A phenylalanine sits on a loop of the Veg protein from Bacillota, beside a strand that carries an isoleucine. Together with a neighbouring strand, they formed the site addressed here by a nanobody, a single antibody domain.

Target sequence: MGEREELIRIRSALEKSVGQKVRLTAKKGRKKAVVRHGVIEETFPSIFTVKLDNTIEQLPSSSRRVSYSYTDILTKVIEIAKC

Starting nanobody: QVKLEESGGGLVQAGGSLRLSCAASGRTFSTYDMGWFRQTPGKERELVAAIIASDGAAHYADSVKGRFTISRDNAKSTVYLQMNSLKPEDTAVYYCAAMPLGGADFYWGPGTQVTVSS

This is the structural model for those sequences.
Amino acid sequence: MGEREELIRIRSALEKSVGQKVRLTAKKGRKKAVVRHGVIEETFPSIFTVKLDNTIEQLPSSSRRVSYSYTDILTKVIEIAKC
Amino acid sequence: QVKLEESGGGLVQAGGSLRLSCAASGRTFSTYDMGWFRQTPGKERELVAAIIASDGAAHYADSVKGRFTISRDNAKSTVYLQMNSLKPEDTAVYYCAAMPLGGADFYWGPGTQVTVSS
Repeated sequence: MGEREELIRIRSALEKSVGQKVRLTAKKGRKKAVVRHGVIEETFPSIFTVKLDNTIEQLPSSSRRVSYSYTDILTKVIEIAKC
Repeated sequence: QVKLEESGGGLVQAGGSLRLSCAASGRTFSTYDMGWFRQTPGKERELVAAIIASDGAAHYADSVKGRFTISRDNAKSTVYLQMNSLKPEDTAVYYCAAMPLGGADFYWGPGTQVTVSS
């Protein structure tokens, strides 16, 4: 299966998941994982945005957004699970 | 780091046009995806338009497609939002955003008010 075909499948899955509450796990180096929670907000051709939970570790309440590439999912730099 | 400052907001009659500008300062403007968001009182900021750094692709909310155009000028470190055929429901504070990849928080401008009178 080609990487391009898998990226298309990843993007399609995220497009269908807009509004879904998710847990994002990012590996930071060999030992550390950073866990975040949020809602998939918007998808673009190569990236998507997540509105993070703003109650615990935060910037002003309405501005907590981040973006990731679909390549980050493909290479497992970030893992996403429904919650 | 990057600082953003919006301009071009104001009062306009329905059917009119405005052009918003977002001036960025910082060395890495051309590497950021850039976006425009808007917010009305009591609601969350919503994406209006985004322009992707890697390929220049533009994306729009359904409510503004065909009426708004996002563009960027990397030489001037500026992002624009051309807003045509404005409607009263376009009334909001408009925010420019720089959107770093990899889960870093967005950088936001202070916002500019757009008011569309009927």

All structures and outcomes here were computed, so they describe predicted binding and nothing measured. Residues are numbered sequentially along each chain, without an antibody numbering scheme.

At the start, the nanobody's Leu47, Ala50, Ile52 and His59 gathered around the target's Phe44. Its third binding loop, CDR3, ran along the target strand from Arg65 to Tyr68, and its framework residue Glu44 formed a salt bridge with the target's Lys51. Each design was made from the best one so far, called the baseline, and compared with it.

The first design, Leu101Pro in CDR3, left computed binding about the same. Leucine had rested against the target's Ile47, Ser67 and Tyr68, whereas proline kept no consistent contact. Those leucine contacts were apparently dispensable, or proline made up for them in some other way. The starting nanobody remained the baseline.

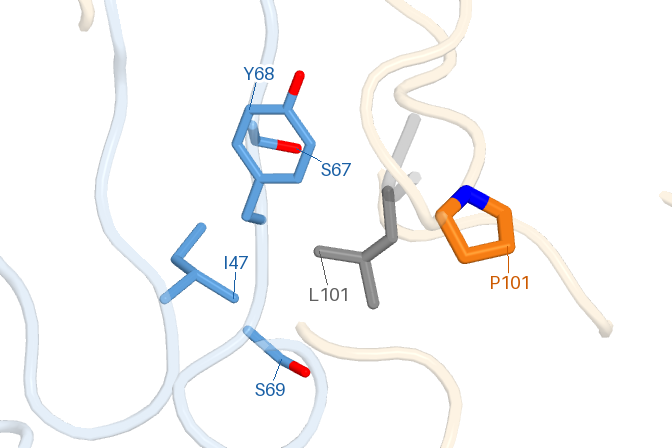
Leu101Pro near the target's Ile47, Ser67 and Tyr68, with the old side chain gray, the new one orange and target residues blue. Throughout, dashed lines are the polar contacts of just the one model drawn; the text goes by what most predictions agree on, which may be fewer bonds.

Ile52Arg, in CDR2, was predicted to weaken binding greatly. Isoleucine had lain against the target's Phe44 and Ile47, and with arginine the complex could not be modelled reliably. A long, charged side chain was probably a poor match for this nonpolar patch.

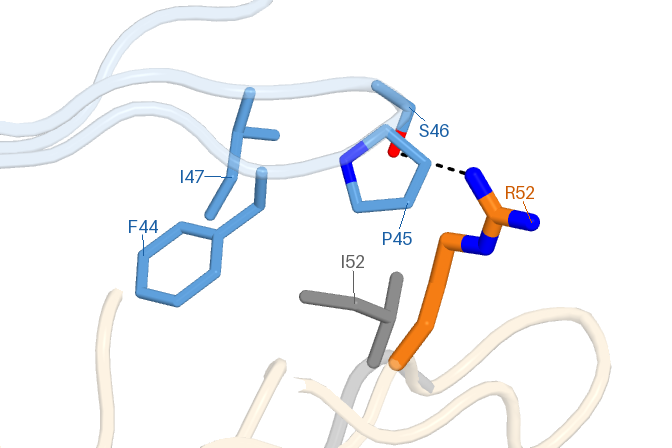
Ile52Arg with the target's Phe44, Pro45, Ser46 and Ile47.

Ala104Leu, in CDR3, was predicted to be harmless but brought no gain. Alanine only grazed the target's Arg65 and Val66, and so did leucine. Extra hydrophobic bulk has little to offer unless it finds a surface to cover, and the change was not kept.

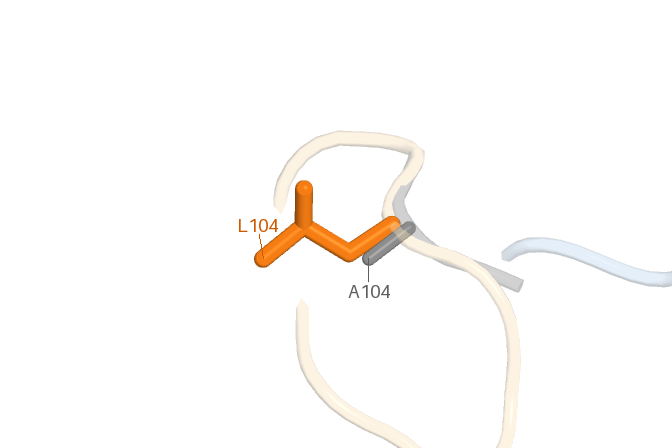
Ala104Leu, with no target residue close enough to be drawn.

With Leu101Arg, computed binding again stayed level. Arginine traded the leucine's contacts for one with the target's Ser69, while the nanobody's Ala50 lost touch with Phe44. Position 101 had now tolerated both a small ring and a long, charged chain, though neither was adopted.

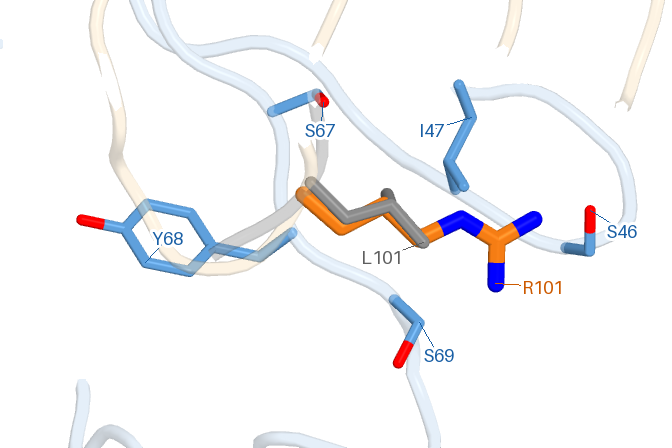
Leu101Arg near the target's Ile47, Ser67, Tyr68 and Ser69.

Ala50Ile, in CDR2, was predicted to strengthen binding. Both residues touched the target's Phe44, so the partner stayed the same. Isoleucine offers more hydrocarbon than alanine's methyl group and plausibly covered the aromatic ring more fully. This design became the baseline.

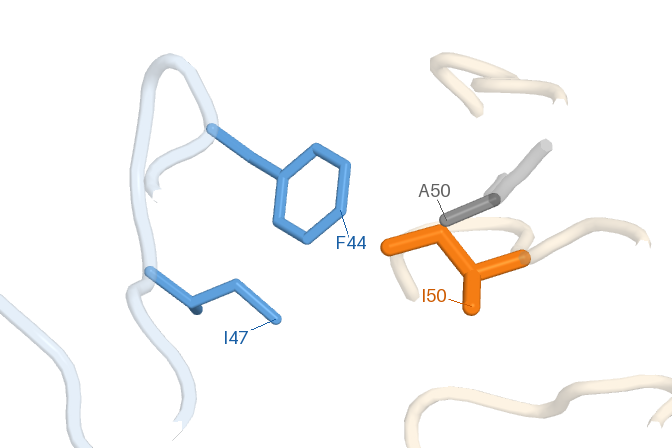
Ala50Ile beside the target's Phe44 and Ile47.

His59Lys, also in CDR2, sent computed binding sharply down. In the baseline, histidine leaned on the target's Phe44 and Pro45; the lysine variant gave no trustworthy placement of the nanobody. A compact, flat ring may have suited these cyclic neighbours better than a flexible, charged chain.

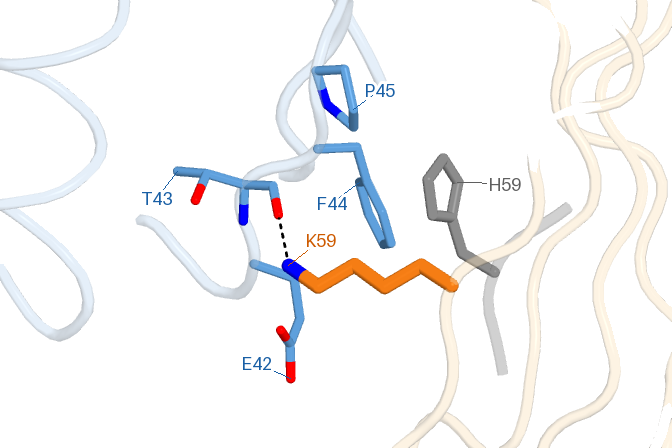
His59Lys with the target's Glu42, Phe44 and Pro45.

Phe106Ala, in CDR3, was inferior by the score. Phenylalanine had stretched across the target's Arg65, Val66 and Ser67, whereas alanine offered only a backbone hydrogen bond to Arg65. The nanobody's Phe37 and Trp108 gained contact with Arg65 and its Asp33 bonded to Ser67, but Pro100 lost its bond to Ser67 and Leu101 left Ile47 and Ser67. The new contacts apparently could not replace the ring.

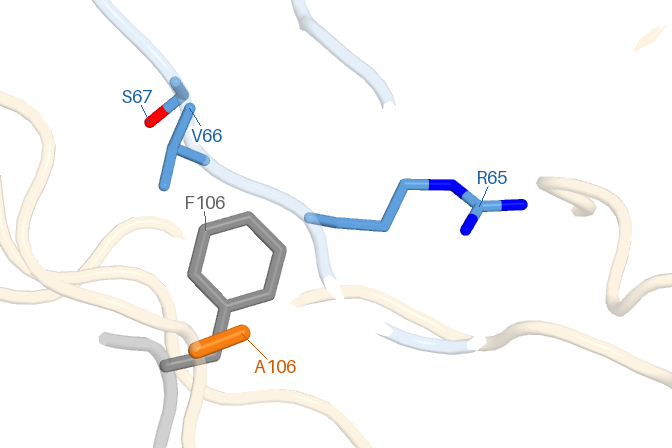
Phe106Ala alongside the target's Arg65, Val66 and Ser67.

Ile52Val was predicted to diminish binding. In this baseline, isoleucine sat against the target's Ile47, while valine, a carbon shorter, only brushed Ser46 and Ile47. The nanobody's Phe37 gained contact with Arg65, but the shorter reach at position 52 seemed to matter more.

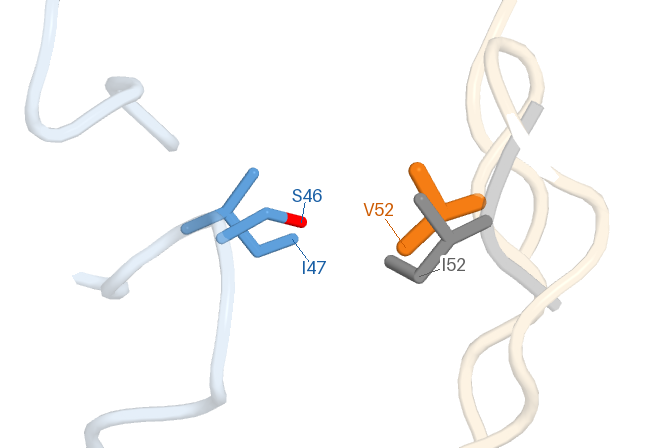
Ile52Val next to the target's Ser46 and Ile47.

Leu101Tyr was predicted to be very harmful. Tyrosine gave up the leucine's contacts with the target's Ile47, Ser67 and Tyr68 and merely skimmed Ser69 and Asp72, while the nanobody's Phe37 met Arg65. Proline and arginine had shed the same leucine contacts without penalty, so that loss was an unlikely explanation. The broad, rigid ring may have been hard to accommodate.

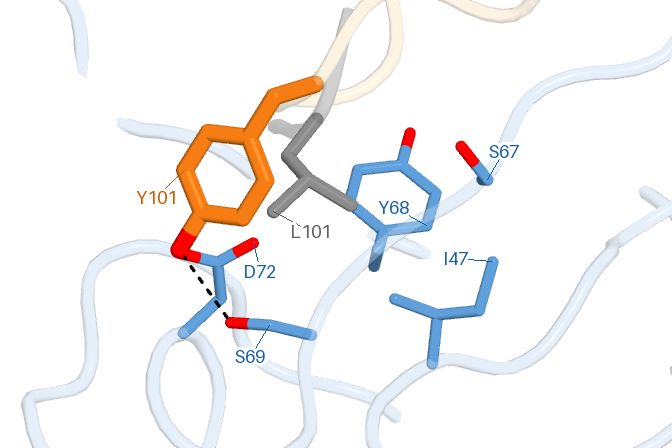
Leu101Tyr among the target's Ile47, Ser67, Tyr68, Ser69 and Asp72.

Asp33Arg, in CDR1, was far inferior by the score. Aspartate had hardly reached the target's Ile47, whereas arginine lay against it and hydrogen-bonded to Ser67. The nanobody's Phe106 also gained a backbone bond to Arg65, but Leu101 lost its hold on Ile47, Ser67 and Tyr68. Arginine may have crowded CDR3, a reminder that a residue can gain contacts while the whole design suffers.

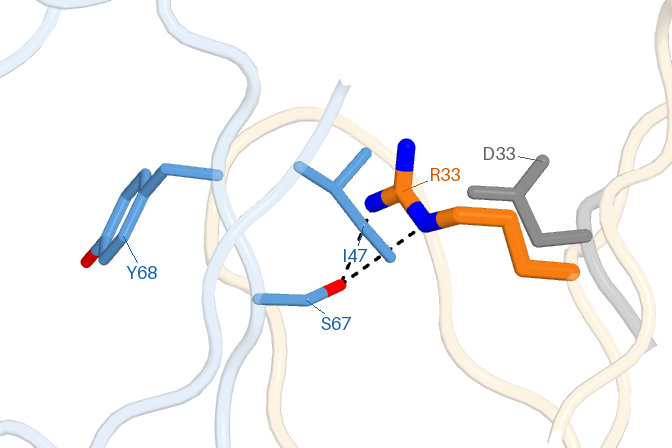
Asp33Arg with the target's Ile47, Ser67 and Tyr68.

Computed binding went down with Ile52Leu. Leucine still met the target's Ile47, so the contacts did not explain the decline. The two side chains contain the same atoms but branch at different points. Taken with the valine and arginine results, this suggested a need for isoleucine's particular length and shape.

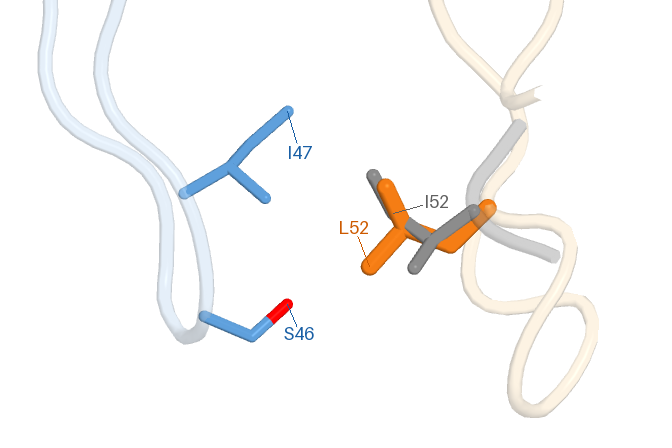
Ile52Leu next to the target's Ser46 and Ile47.

His59Trp was predicted to weaken binding. Tryptophan stayed on the target's Phe44 but touched Glu42 in place of Pro45. It fared less badly than lysine, consistent with a preference for a ring, though its larger ring system probably fitted less well than histidine's. The baseline still carried only Ala50Ile.

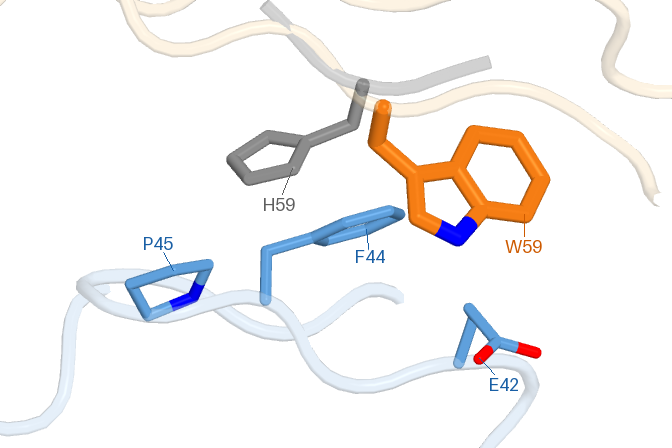
His59Trp beside the target's Glu42, Phe44 and Pro45.

Gly102Ala, in CDR3, was predicted to boost binding. Alanine preserved glycine's backbone-to-backbone hydrogen bond with the target's Ser67, and its backbone also bonded to Asp72, in a target helix. A methyl group restricts the conformations a backbone can take, which may have settled the loop in a useful position. The change joined Ala50Ile in the baseline.

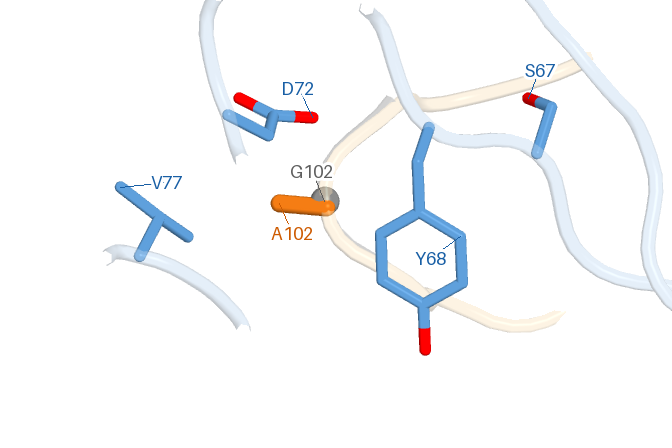
Gly102Ala with the target's Ser67, Tyr68, Asp72 and Val77.

Computed binding went up with Asp105Glu, also in CDR3. In this baseline, aspartate formed a salt bridge with the target's Arg36; glutamate paired with Arg64 instead and nestled against Leu52 and Val66. Its extra methylene probably let it reach nonpolar surface while keeping a charged partner. Elsewhere, the nanobody's Glu44 settled against Lys51, Phe106 bonded to the backbone of Arg65 and Trp108 to that of Ser63, while Leu101 lost a contact with Ser69. This change was carried forward too.

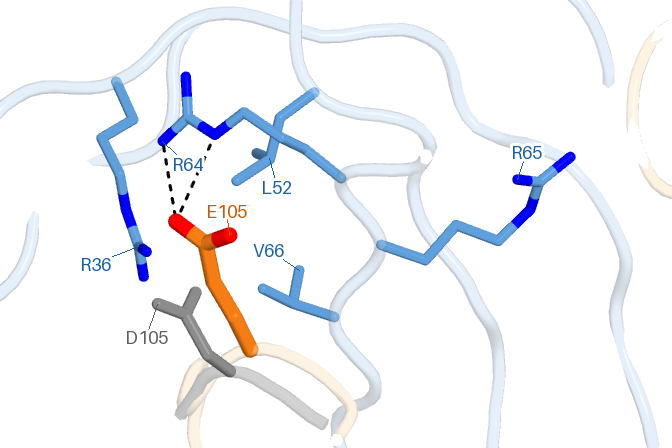
Asp105Glu among the target's Arg36, Leu52, Arg64, Arg65 and Val66.

Phe106Ala, made again on the updated baseline, was predicted to diminish binding severely. Alanine retained the backbone hydrogen bond to the target's Arg65 but lost the ring's coverage of Arg65, Val66 and Ser67. The nanobody's Leu101 also came away from Ile47, Ser67 and Tyr68. Since the backbone bond survived, the penalty pointed to the side chain, which perhaps supported the rest of the loop as well.

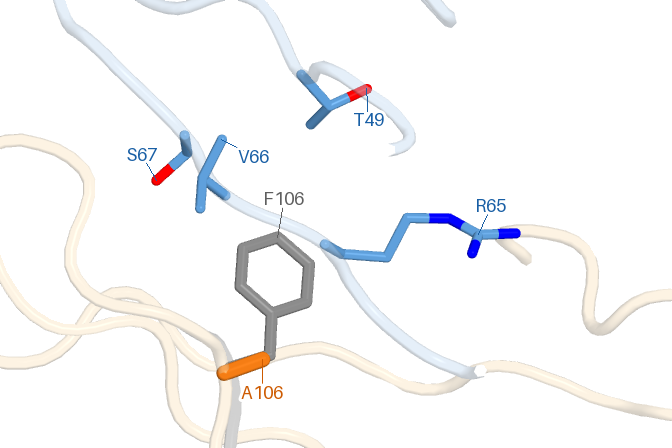
Phe106Ala with the target's Thr49, Arg65, Val66 and Ser67.

Gly103Ser, in CDR3, was predicted to be very harmful. Glycine's backbone had hydrogen-bonded to the target's Arg36 and to the backbone of Ser67, and with serine no dependable binding arrangement emerged. Glycine can approach closely and adopt angles that other residues find costly, and either property may have been needed here.

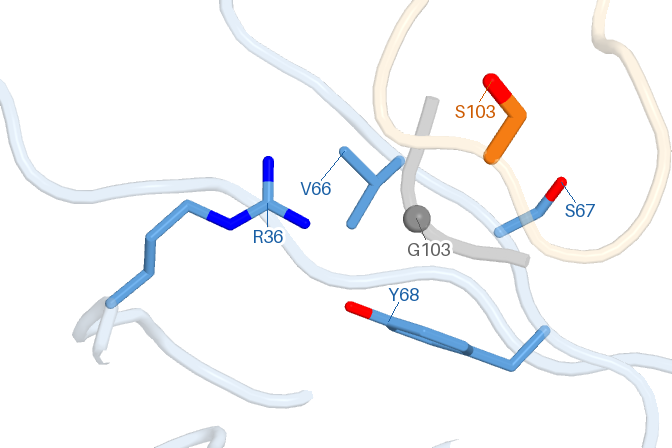
Gly103Ser laid onto the baseline's pose, with the target's Arg36, Val66, Ser67 and Tyr68.

Leu101Pro, revisited in a baseline that now held Ile50, Ala102 and Glu105, was superior by the score. Proline exchanged leucine's contacts with the target's Ile47, Ser67 and Tyr68 for a faint touch on Ser67. The nanobody's Ile50 gained contact with Ile47, while Ala102 lost its backbone bond to Ser67. These shifts did not clearly explain the gain, although proline may have stiffened the altered loop favorably. Neutral in the starting nanobody, the change was now kept, showing why a substitution can be worth testing again in a new background.

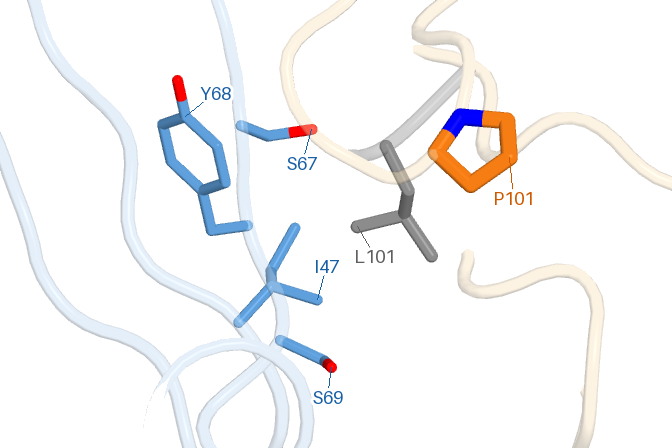
Leu101Pro near the target's Ile47, Ser67, Tyr68 and Ser69.

Asp33Ser made no clear difference to computed binding. Serine, like aspartate, only grazed the target's Ile47, and the nanobody's Ile50 lost contact with that residue. The negative charge thus seemed unnecessary, and the earlier arginine penalty more likely reflected bulk or positive charge. The baseline kept aspartate.

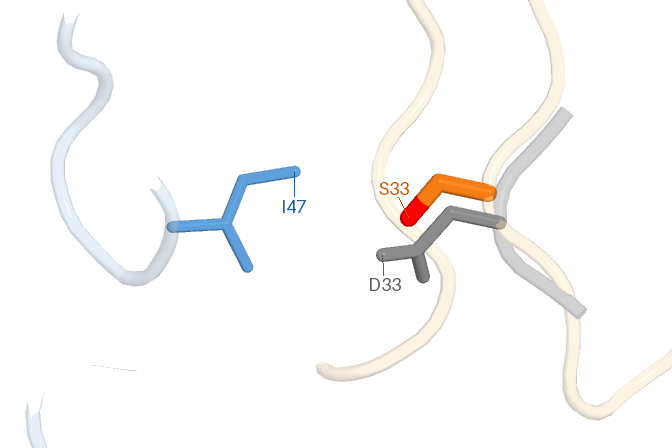
Asp33Ser near the target's Ile47.

Phe106Asn was predicted to weaken binding greatly. Phenylalanine had covered the target's Arg65, Val66 and Ser67 and bonded to the Arg65 backbone, whereas the asparagine variant could not be positioned with any certainty. As with alanine, the likely cause was the loss of a broad nonpolar face, which a small polar amide cannot supply.

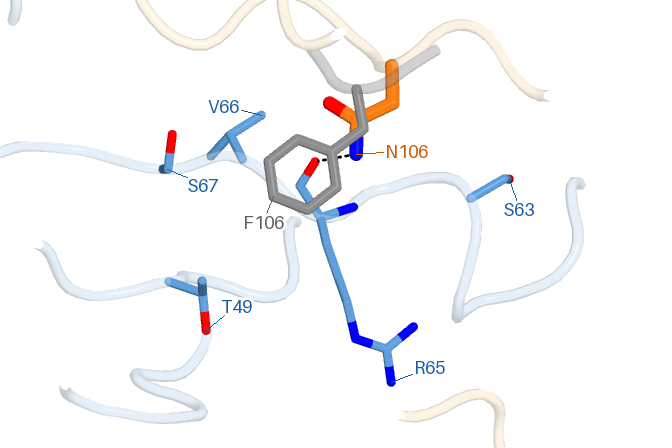
Phe106Asn with the target's Thr49, Ser63, Arg65, Val66 and Ser67.

The best design overall combined Ala50Ile + Leu101Pro + Gly102Ala + Asp105Glu. It was far superior to the starting nanobody by the score, and its interface was modelled with confidence.

Final nanobody: QVKLEESGGGLVQAGGSLRLSCAASGRTFSTYDMGWFRQTPGKERELVAIIIASDGAAHYADSVKGRFTISRDNAKSTVYLQMNSLKPEDTAVYYCAAMPPAGAEFYWGPGTQVTVSS

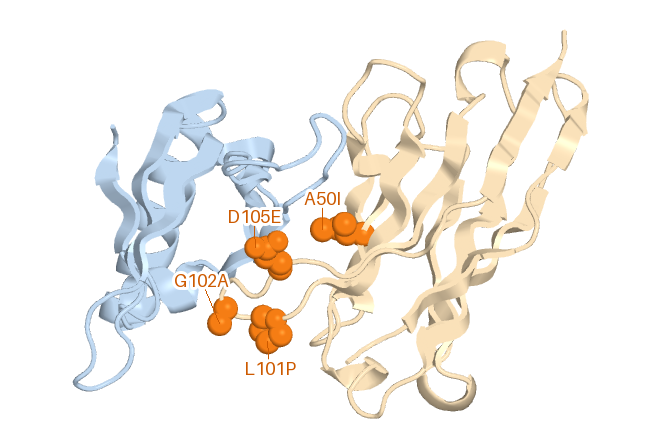
The final complex, with the target pale blue, the nanobody pale orange and the side chains that differ from the start as orange spheres.

Against this target, the predictions favored closely fitted side chains around Phe44, Pro45 and Ile47: isoleucine at nanobody positions 50 and 52, and histidine's compact ring at 59. Along the target strand from Arg65 to Ser67, they favored glycine at 103 for backbone hydrogen bonding, phenylalanine at 106 to cover the strand, and glutamate at 105 to pair with Arg64 while touching Leu52 and Val66. Alanine at 102 was preferred, as was proline at 101 once the other changes were present, possibly because both shaped the loop. The framework residues Glu44, Arg45, Leu47 and Trp108 completed the modelled interface but were never varied.

The predictions argued against long, positively charged side chains at nanobody positions 33, 52 and 59, and against bulky rings at 59 and 101. They also disfavored replacing Gly103 with serine, shrinking Phe106, or exchanging Ile52 even for its close relatives valine and leucine.